Interviewer: The target is the LPS export ABC transporter periplasmic protein LptC from Cryomorphaceae, possibly just one domain of it.

Target sequence: MEKVLEFSDYDSPPIRSTLDAYYTYTDSGNVKNTLRAGKLDQYQTPDSTYSKISKGFELTFYDANAEFDGRLTAKNGYISGDNSMMIARDSVVFTNKEKETLHTEELFWYQDSAKVYTDKFVTIERADAVIYGKGLTSNQNFTNYVIKDVTGVINIEDEPEEQKEQ

Starting minibinder: NLNPNLVGSARITVPVNGDPDDLREFVARARLDGDRLTRTGTIGDRSITIKERLVPVPGKDTVPDEKYLRQALDDIARQALRVLANQ

Backbone model:
């Protein structure tokens, strides 16, 4: 019988719990990003506050024309008190504007370095390929990344190219 | 008998982009209507809005009052001020 006894969070209950949180950041009348979180629990320590997200979240980015510019989803999240570090966990999916899609189980974001990082297995889906690897470092909009250890590549055959729109 | 809405605001003057000569007002507002909390933080034409539904916390029954509203205003200030003031 399994018994997974990690240190429990119930020793220090949250100071606030909310459902269906919806964050909107607006600049000059344009929405720049939104966050939907299924459940958000805020905790207080003597030095800090921090937040845990459960029941899923969806963070959506918009460009200067208020059009889709990327989306990050996961089942769980963590936000440090000063927002310097964020962690997405469990079924992490990040899609950029070019429709490249990253799948992993855990993704760290460090604000000071503007870097995204994981040591876990990653899958990157592209229009013409699927890349498998372990470990990834990237800029935070997923346009320049390094896979630590590429473990496989599957090329996807495109349609015949003799007839292309111009 | 209707529960009255709890409404509050807080204002703080802050330097924008770290410039001590460019001082602007950060305005936080909170409205609690039943179990629905709406908070905003604004500097100029930039804002963050948070809408959420409060639920009971085990061991801590949240009672909407002035102290709770002040905590909600302080929380949005911590969450929003750095992002809004440094662009």
């Amino acid at each position: 019988m399994e018994k997974v006894l990690e240190f429990s969070d119930y020793d220090s209950p949250p100071i606030r719990s909310t459902l269906d949180a919806y964050y909107t950041y607006t600049d000059s009348g344009n929405v720049k990003n939104t966050l939907r979180a299924g459940k958000l629990d805020q905790y207080q320590t003597p030095d800090s506050t921090y937040s845990k997200i459960s029941k899923g979240f969806e963070l959506t980015f918009y460009d200067a024309n208020a059009e889709f510019d990327g989306r990050l989803t996961a089942k769980n999240g963590y936000i440090s008190g000063d927002n310097s570090m964020m962690i997405a966990r469990d079924s992490v999916v990040f899609t950029n504007k070019e429709k490249e899609t990253l799948h992993t189980e855990e993704l760290f974001w460090y604000q000071d370095s503007a870097k995204v990082y994981t040591d876990k297995f990653v899958t990157i889906e592209r229009a013409d390929a699927v890349i498998y690897g372990k470990g990834l470092t990237s800029n935070q909009n997923f346009t320049n990344y390094v896979i630590k250890d590429v473990t496989g590549v599957i090329n996807i055959e495109d349609e015949p190219e003799e007839q292309k729109e111009q | 008998n209707l529960n009255p809405n709890l409404v509050g605001s807080a204002r703080i003057t802050v330097p924008v982009n770290g410039d001590p000569d460019d001082l602007r007002e950060f305005v936080a507002r909170a409205r609690l209507d039943g179990d629905r909390l709406t908070r905003t933080g604004t500097i100029g034409d930039r804002s963050i809005t948070i809408k959420e539904r409060l639920v009971p916390v085990p061991g801590k029954d949240t009672v909407p009052d002035e102290k709770y509203l002040r905590q909600a205003l302080d929380d949005i200030a911590r969450q929003a001020l750095r992002v809004l003031a440094n662009q």

Designer: Every structure and effect here comes from comparing computed predictions, and none is measured.

Interviewer: The first round is P64F/Q87N, both in binder loops. P64 has no steady target contact, and Q87 only grazes the target's Y25. Is predicted binding up, down or flat?

Designer: Up. Neither new residue holds a steady contact, and the binder's V57 stops packing on the target's S17, so the contacts don't explain the gain. The pair is carried forward, with neither change individually credited.

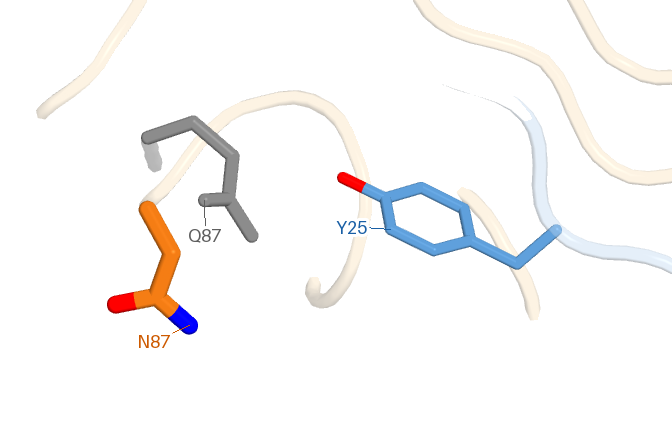
Q87N near the target's Y25, with the old side chain gray, the new one orange and target residues blue. In every panel, a dashed line is a polar contact in that particular model; the text counts only contacts that most of the models share.

Interviewer: E52, on the binder's fourth strand, hydrogen-bonds to the target's T18 and packs against T18 and A21. What is the net effect of E52Y?

Designer: A large net loss in predicted binding, with no reliable pose for the complex. A bulky aromatic ring probably cannot reproduce glutamate's fit and hydrogen bond there. E52 stays.

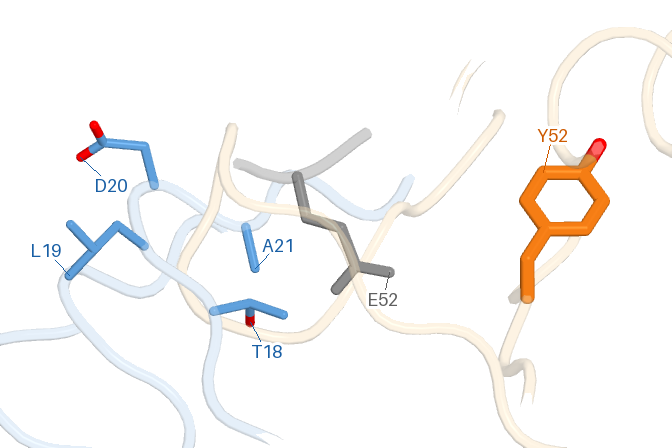
E52Y laid onto the earlier design's pose, beside the target's T18, L19, D20 and A21.

Interviewer: In the binder's helix, Y68 hydrogen-bonds to the target's R16, and A72 just brushes it. What would you expect from Y68K/A72P?

Designer: Expect weaker binding. P72 packs on R16, and the binder's R53 gains a salt bridge to the target's D20, but K68 makes no steady contact. Lysine brings positive charge near an arginine, and proline tends to disrupt helices. Either could be responsible, and both are dropped.

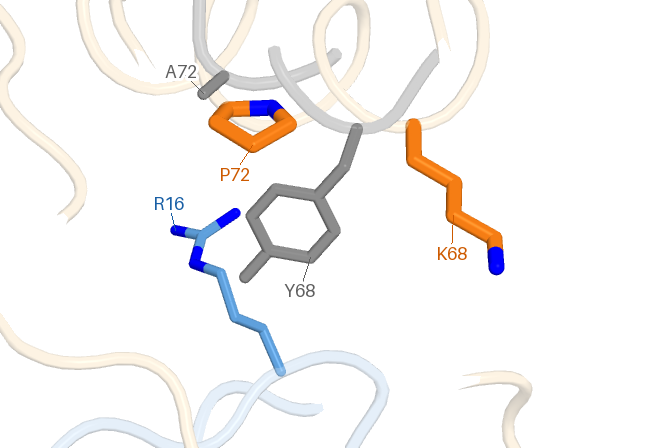
Y68K and A72P with the target's R16.

Interviewer: The binder's loop residue K60 lightly touches the target's P14 and I15. Does K60R gain or lose affinity relative to the running best?

Designer: Neither, by prediction. Arginine hydrogen-bonds to the backbone of the target's P13 and P14 and packs on P13 and I15. Such bonds may do little more than replace bonds to water. K60 stays.

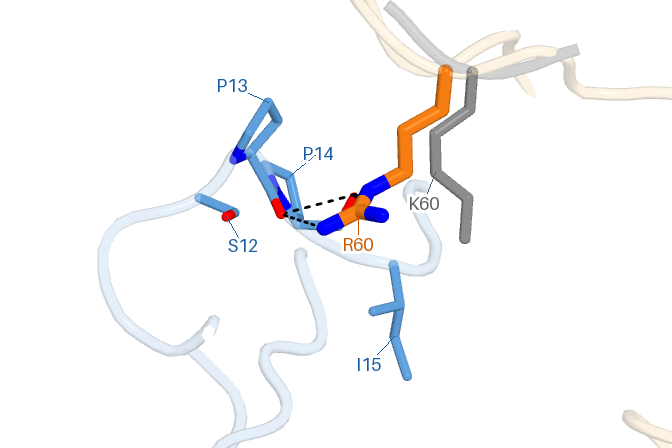
K60R beside the target's S12, P13, P14 and I15.

Interviewer: On the binder's fourth strand, I50 packs on the target's Y23, while E52 holds T18 and A21. After I50V/E52N, is modelled binding up, down or flat?

Designer: Far down, and no dependable pose emerges. Both side chains get shorter, so valine may cover Y23 less well and asparagine may fall short of T18. Their effects can't be separated, and neither is kept.

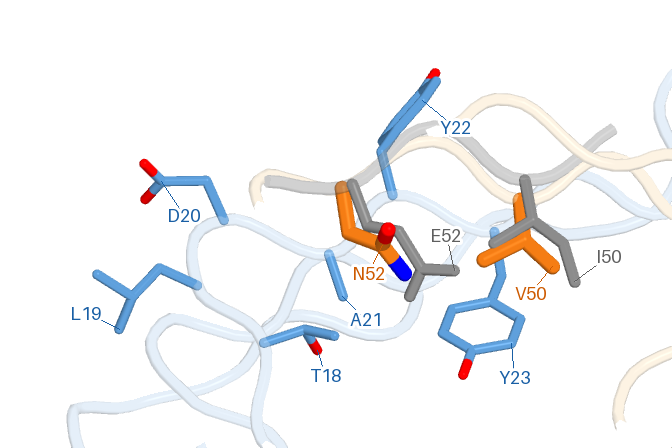
I50V and E52N with the target's stretch from T18 to Y23.

Interviewer: The binder's R53, on that same strand, makes a backbone hydrogen bond with the target's L19 and packs against it. What does R53F do overall?

Designer: No net effect is predicted. Phenylalanine keeps both the bond and the packing. The main chain supplies that bond, which likely explains why such different side chains serve equally. The running best is unchanged.

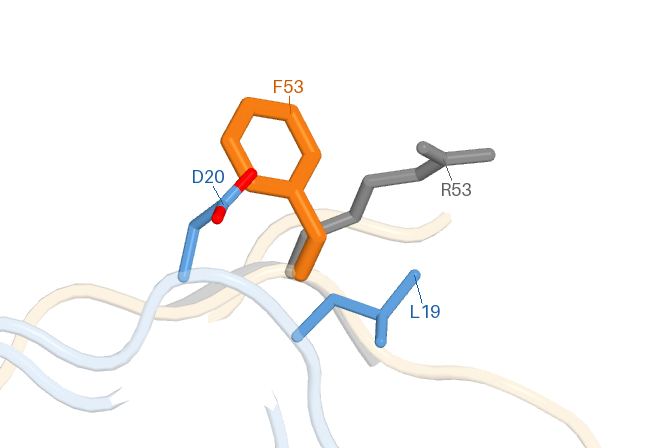
R53F beside the target's L19 and D20.

Interviewer: The binder's strand residue L54 skims the target's S17 and T18, and its helix residue A72 skims R16. What do you expect of L54M/A72Y?

Designer: Expect much weaker binding. M54 packs on R16 and T18, and Y72 also packs on R16, but the binder's Y68 loses its hydrogen bond to that arginine. The new side chains may crowd R16 out of a favorable position. Both are discarded.

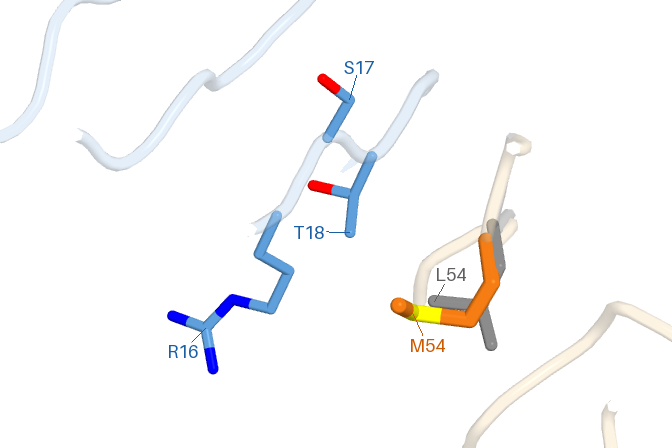
L54M with the target's R16, S17 and T18.

Interviewer: Does A72G alone, at that light helix contact with the target's R16, gain or lose affinity?

Designer: It loses predicted affinity. Glycine makes no steady contact, and the binder's Y68 again loses its bond to R16, although E52 gains a salt bridge to it. Glycine may loosen the helix, whereas alanine supports it while taking little room. A72 stays.

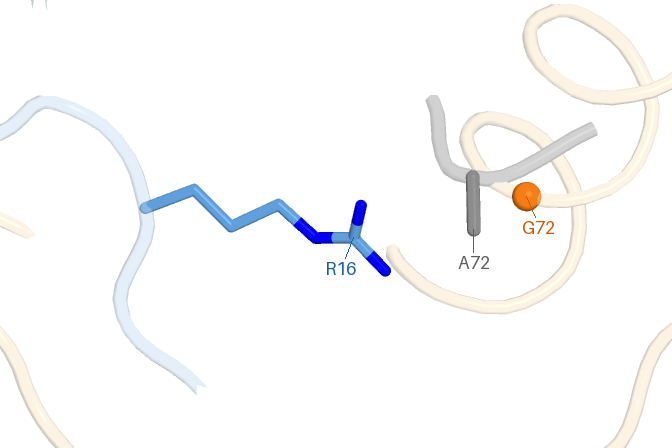
A72G near the target's R16.

Interviewer: Now L54V, where the binder's leucine only grazes the target's S17 and T18. Up, down or flat?

Designer: Up, in the prediction. Valine touches those residues just as lightly, but the binder's Q71 gains a hydrogen bond to R16 involving backbone, and its R82 packs on the target's D82. Valine is compact and favors strands, so it may help the surrounding interface settle. L54V joins the running best.

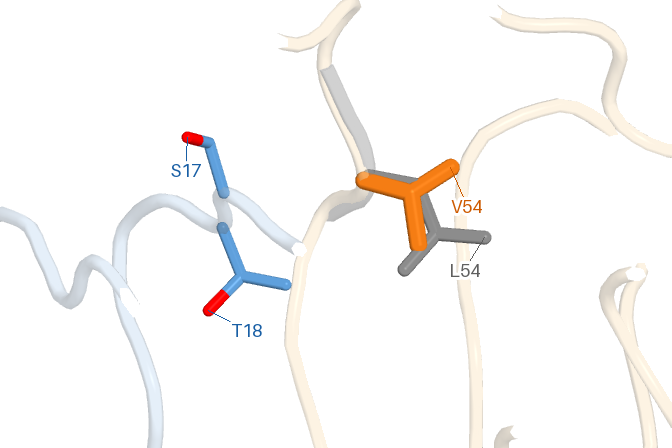
L54V beside the target's S17 and T18.

Interviewer: The binder's strand residue I48 packs on the target's Y25, and its helix residue Y68 now only brushes R16 and S17. What is the net result of I48V/Y68H?

Designer: A large predicted loss. V48 makes only glancing contact with T24 and Y25, H68 has no steady contact, and the bond from Q71 to R16 disappears. Smaller side chains may leave both patches underfilled, though either change could dominate. Neither is kept.

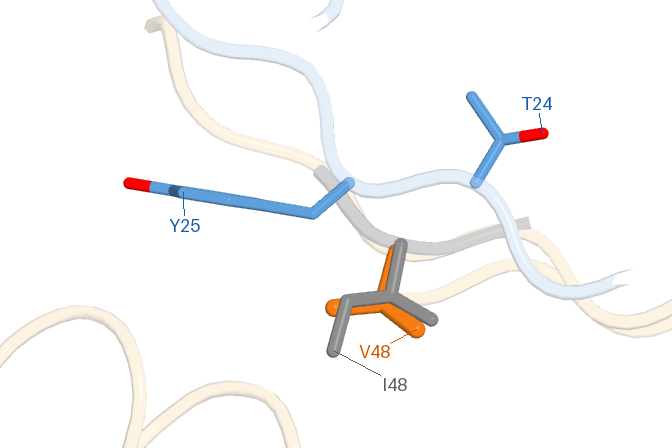
I48V with the target's T24 and Y25.

Interviewer: In this running best, the binder's K60 packs on the target's P13. What would you expect from K60R here?

Designer: Expect roughly unchanged binding. Arginine again bonds to the backbone of P13 and P14, and packs on both and on I15, while the binder's V57 regains S17. Extra contacts from this loop seem to bring little benefit, so lysine remains.

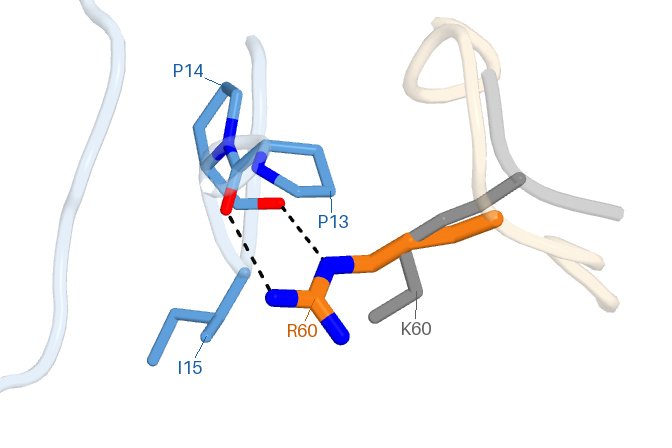
K60R with the target's P13, P14 and I15.

Interviewer: T49, on the binder's fourth strand, shares a backbone hydrogen bond with the target's T24. Does T49E gain or lose affinity?

Designer: Neither gain nor loss is predicted. Glutamate keeps the backbone bond and adds no contact, suggesting that the side chain matters little here. T49 is retained.

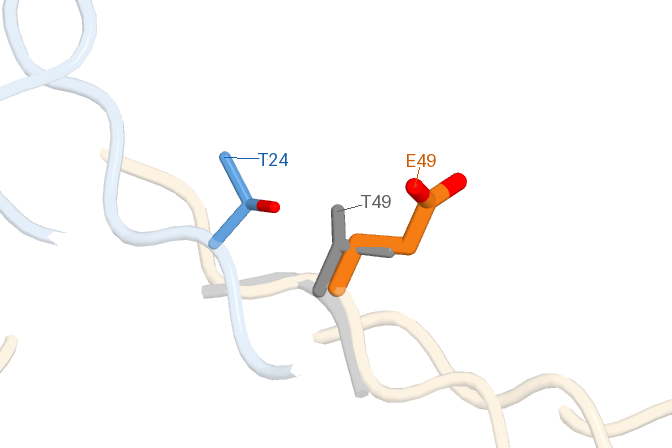
T49E beside the target's T24.

Interviewer: The binder's K51 pairs backbone to backbone with the target's Y22, and A72 lies lightly against R16. Is binding after K51E/A72L up, down or flat?

Designer: Sharply down in the model, which finds no convincing pose. Leucine may crowd R16, as tyrosine may have done, and the charge reversal at 51 could also hurt. The cause is unresolved, and both are dropped.

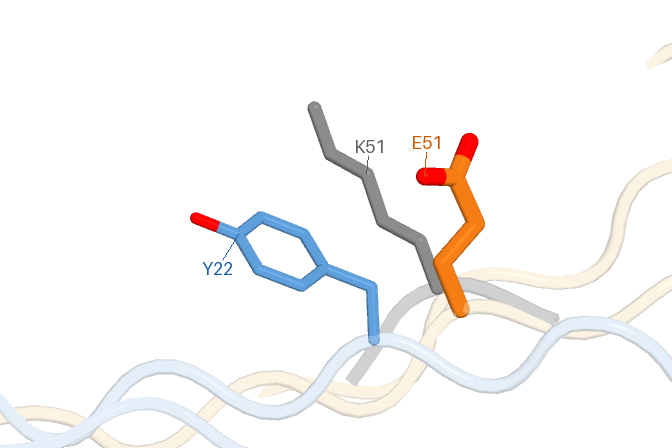
K51E laid onto the earlier design's pose, beside the target's Y22.

Interviewer: A10, on the binder's first strand, has no steady contact with the target. What is the net effect of A10I?

Designer: A net gain in predicted binding. Isoleucine makes no steady contact either. Elsewhere, the binder's Y68 packs on the target's R16, while its R46 loses a salt bridge to the target's D27. Isoleucine suits strands and might firm up the binder's fold, but that is an inference. A10I is carried forward.

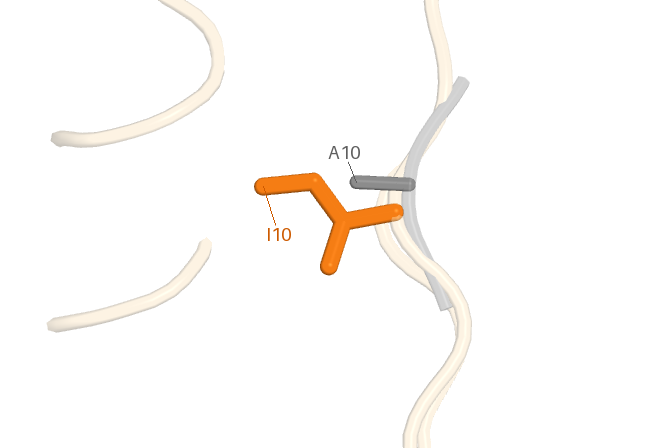
A10I, with no target residue close enough to be drawn.

Interviewer: The binder's E52 still hydrogen-bonds to the target's T18 and packs on T18 and A21. What should we expect from E52L?

Designer: Expect far weaker binding, without a trustworthy pose. Leucine can pack, but its side chain cannot hydrogen-bond. Together with the tyrosine and asparagine variants, this suggests that the site wants both glutamate's reach and its polar tip. E52 stays.

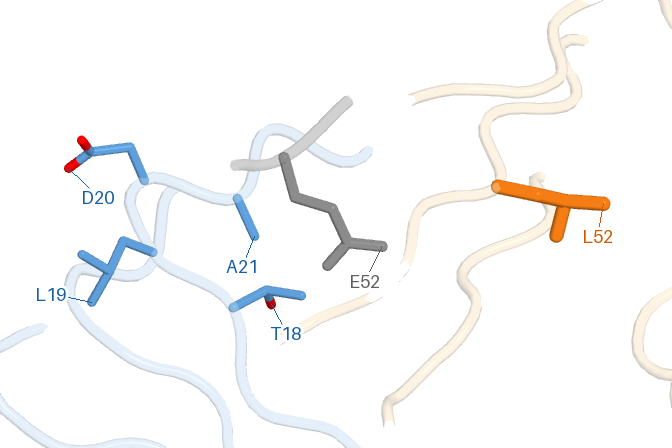
E52L laid onto the earlier design's pose, with the target's T18, L19, D20 and A21.

Interviewer: N87, at the binder's tail, has no steady target contact. Does restoring glutamine with N87Q gain or lose affinity?

Designer: Neither, as modelled. Glutamine merely grazes the target's D27, and N87 is kept. Since this position seems indifferent, P64F is the likelier source of the first round's gain, though it hasn't been tried alone.

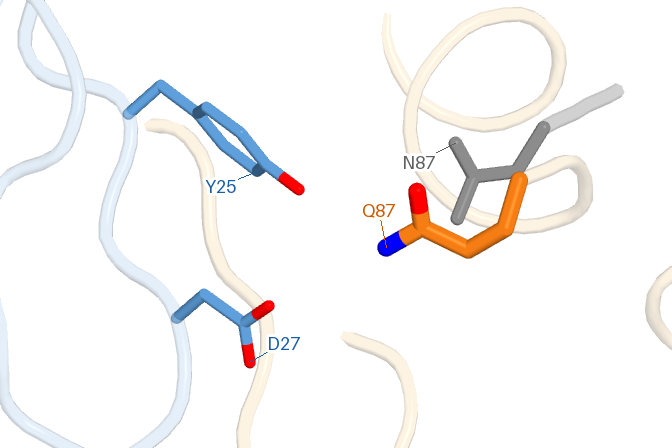
N87Q near the target's Y25 and D27.

Interviewer: The binder's K51 makes its backbone bond with the target's Y22, and R82, in the helix, packs on the target's D82 and forms a salt bridge with it. After K51I/R82Y, up, down or flat?

Designer: Far down, by prediction. The pose shifts, neither new residue holds a steady contact, and the binder's I48 loses its packing on the target's Y23. Tyrosine cannot replace the salt bridge, and isoleucine may disturb the strand pairing. Either could drive the shift, and neither is kept.

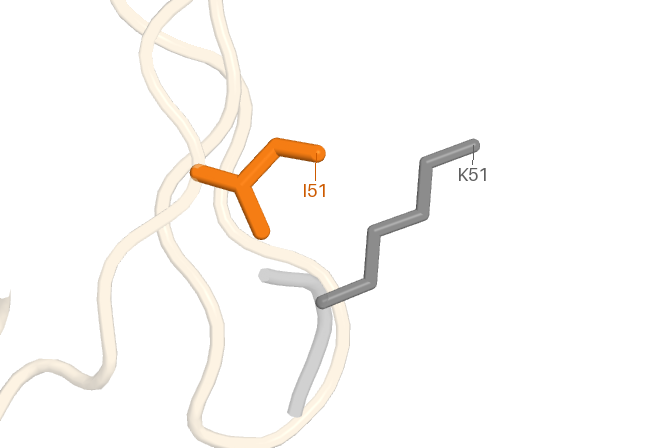
K51I with the old binder laid onto the new pose, and no target residue close enough to be drawn.

Interviewer: Which design is best overall?

Designer: The one carrying A10I/L54V/P64F/Q87N. It is predicted to bind far better than the start, with a confidently modelled interface, although none of the four new side chains makes a firm target contact.

Its sequence is: NLNPNLVGSIRITVPVNGDPDDLREFVARARLDGDRLTRTGTIGDRSITIKERVVPVPGKDTVFDEKYLRQALDDIARQALRVLANN

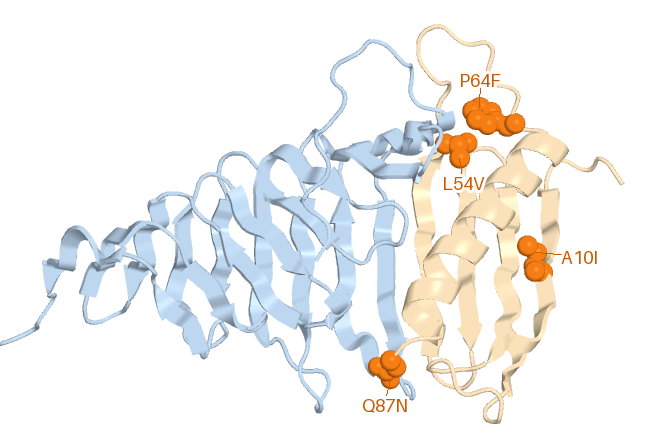
The whole final complex, with the target pale blue, the binder pale orange and side chains that differ from the start as orange spheres.

Interviewer: What does this target want from a binder?

Designer: The predictions favor pairing along a target strand, with binder residues 45, 47, 49, 51, 53 and 55 making backbone bonds to the target's S28, T26, T24, Y22, L19 and S17. Positions 49 and 53 tolerate the swaps tried, while 51 is uncertain, having changed only in pairs that fared badly.

Between those bonds, the clearest preference is for glutamate at binder position 52, against the target's T18 and A21. Compact valine is favored at 54. The binder's I48, I50 and L84 provide hydrophobic cover for the target's Y23 and Y25. From the helix, Y68 packs on the target's R16 and D75 forms a salt bridge with it, with small alanine favored at 72. The binder's R82 supplies a positive partner for the target's D82.

The predictions argue against replacing E52 or A72 and, less certainly because those changes came in pairs, against trimming the two isoleucines or giving up Y68 or R82. They show no reward for extra contacts at 60, and they favor attention to supporting positions such as 10, which can help without touching the target.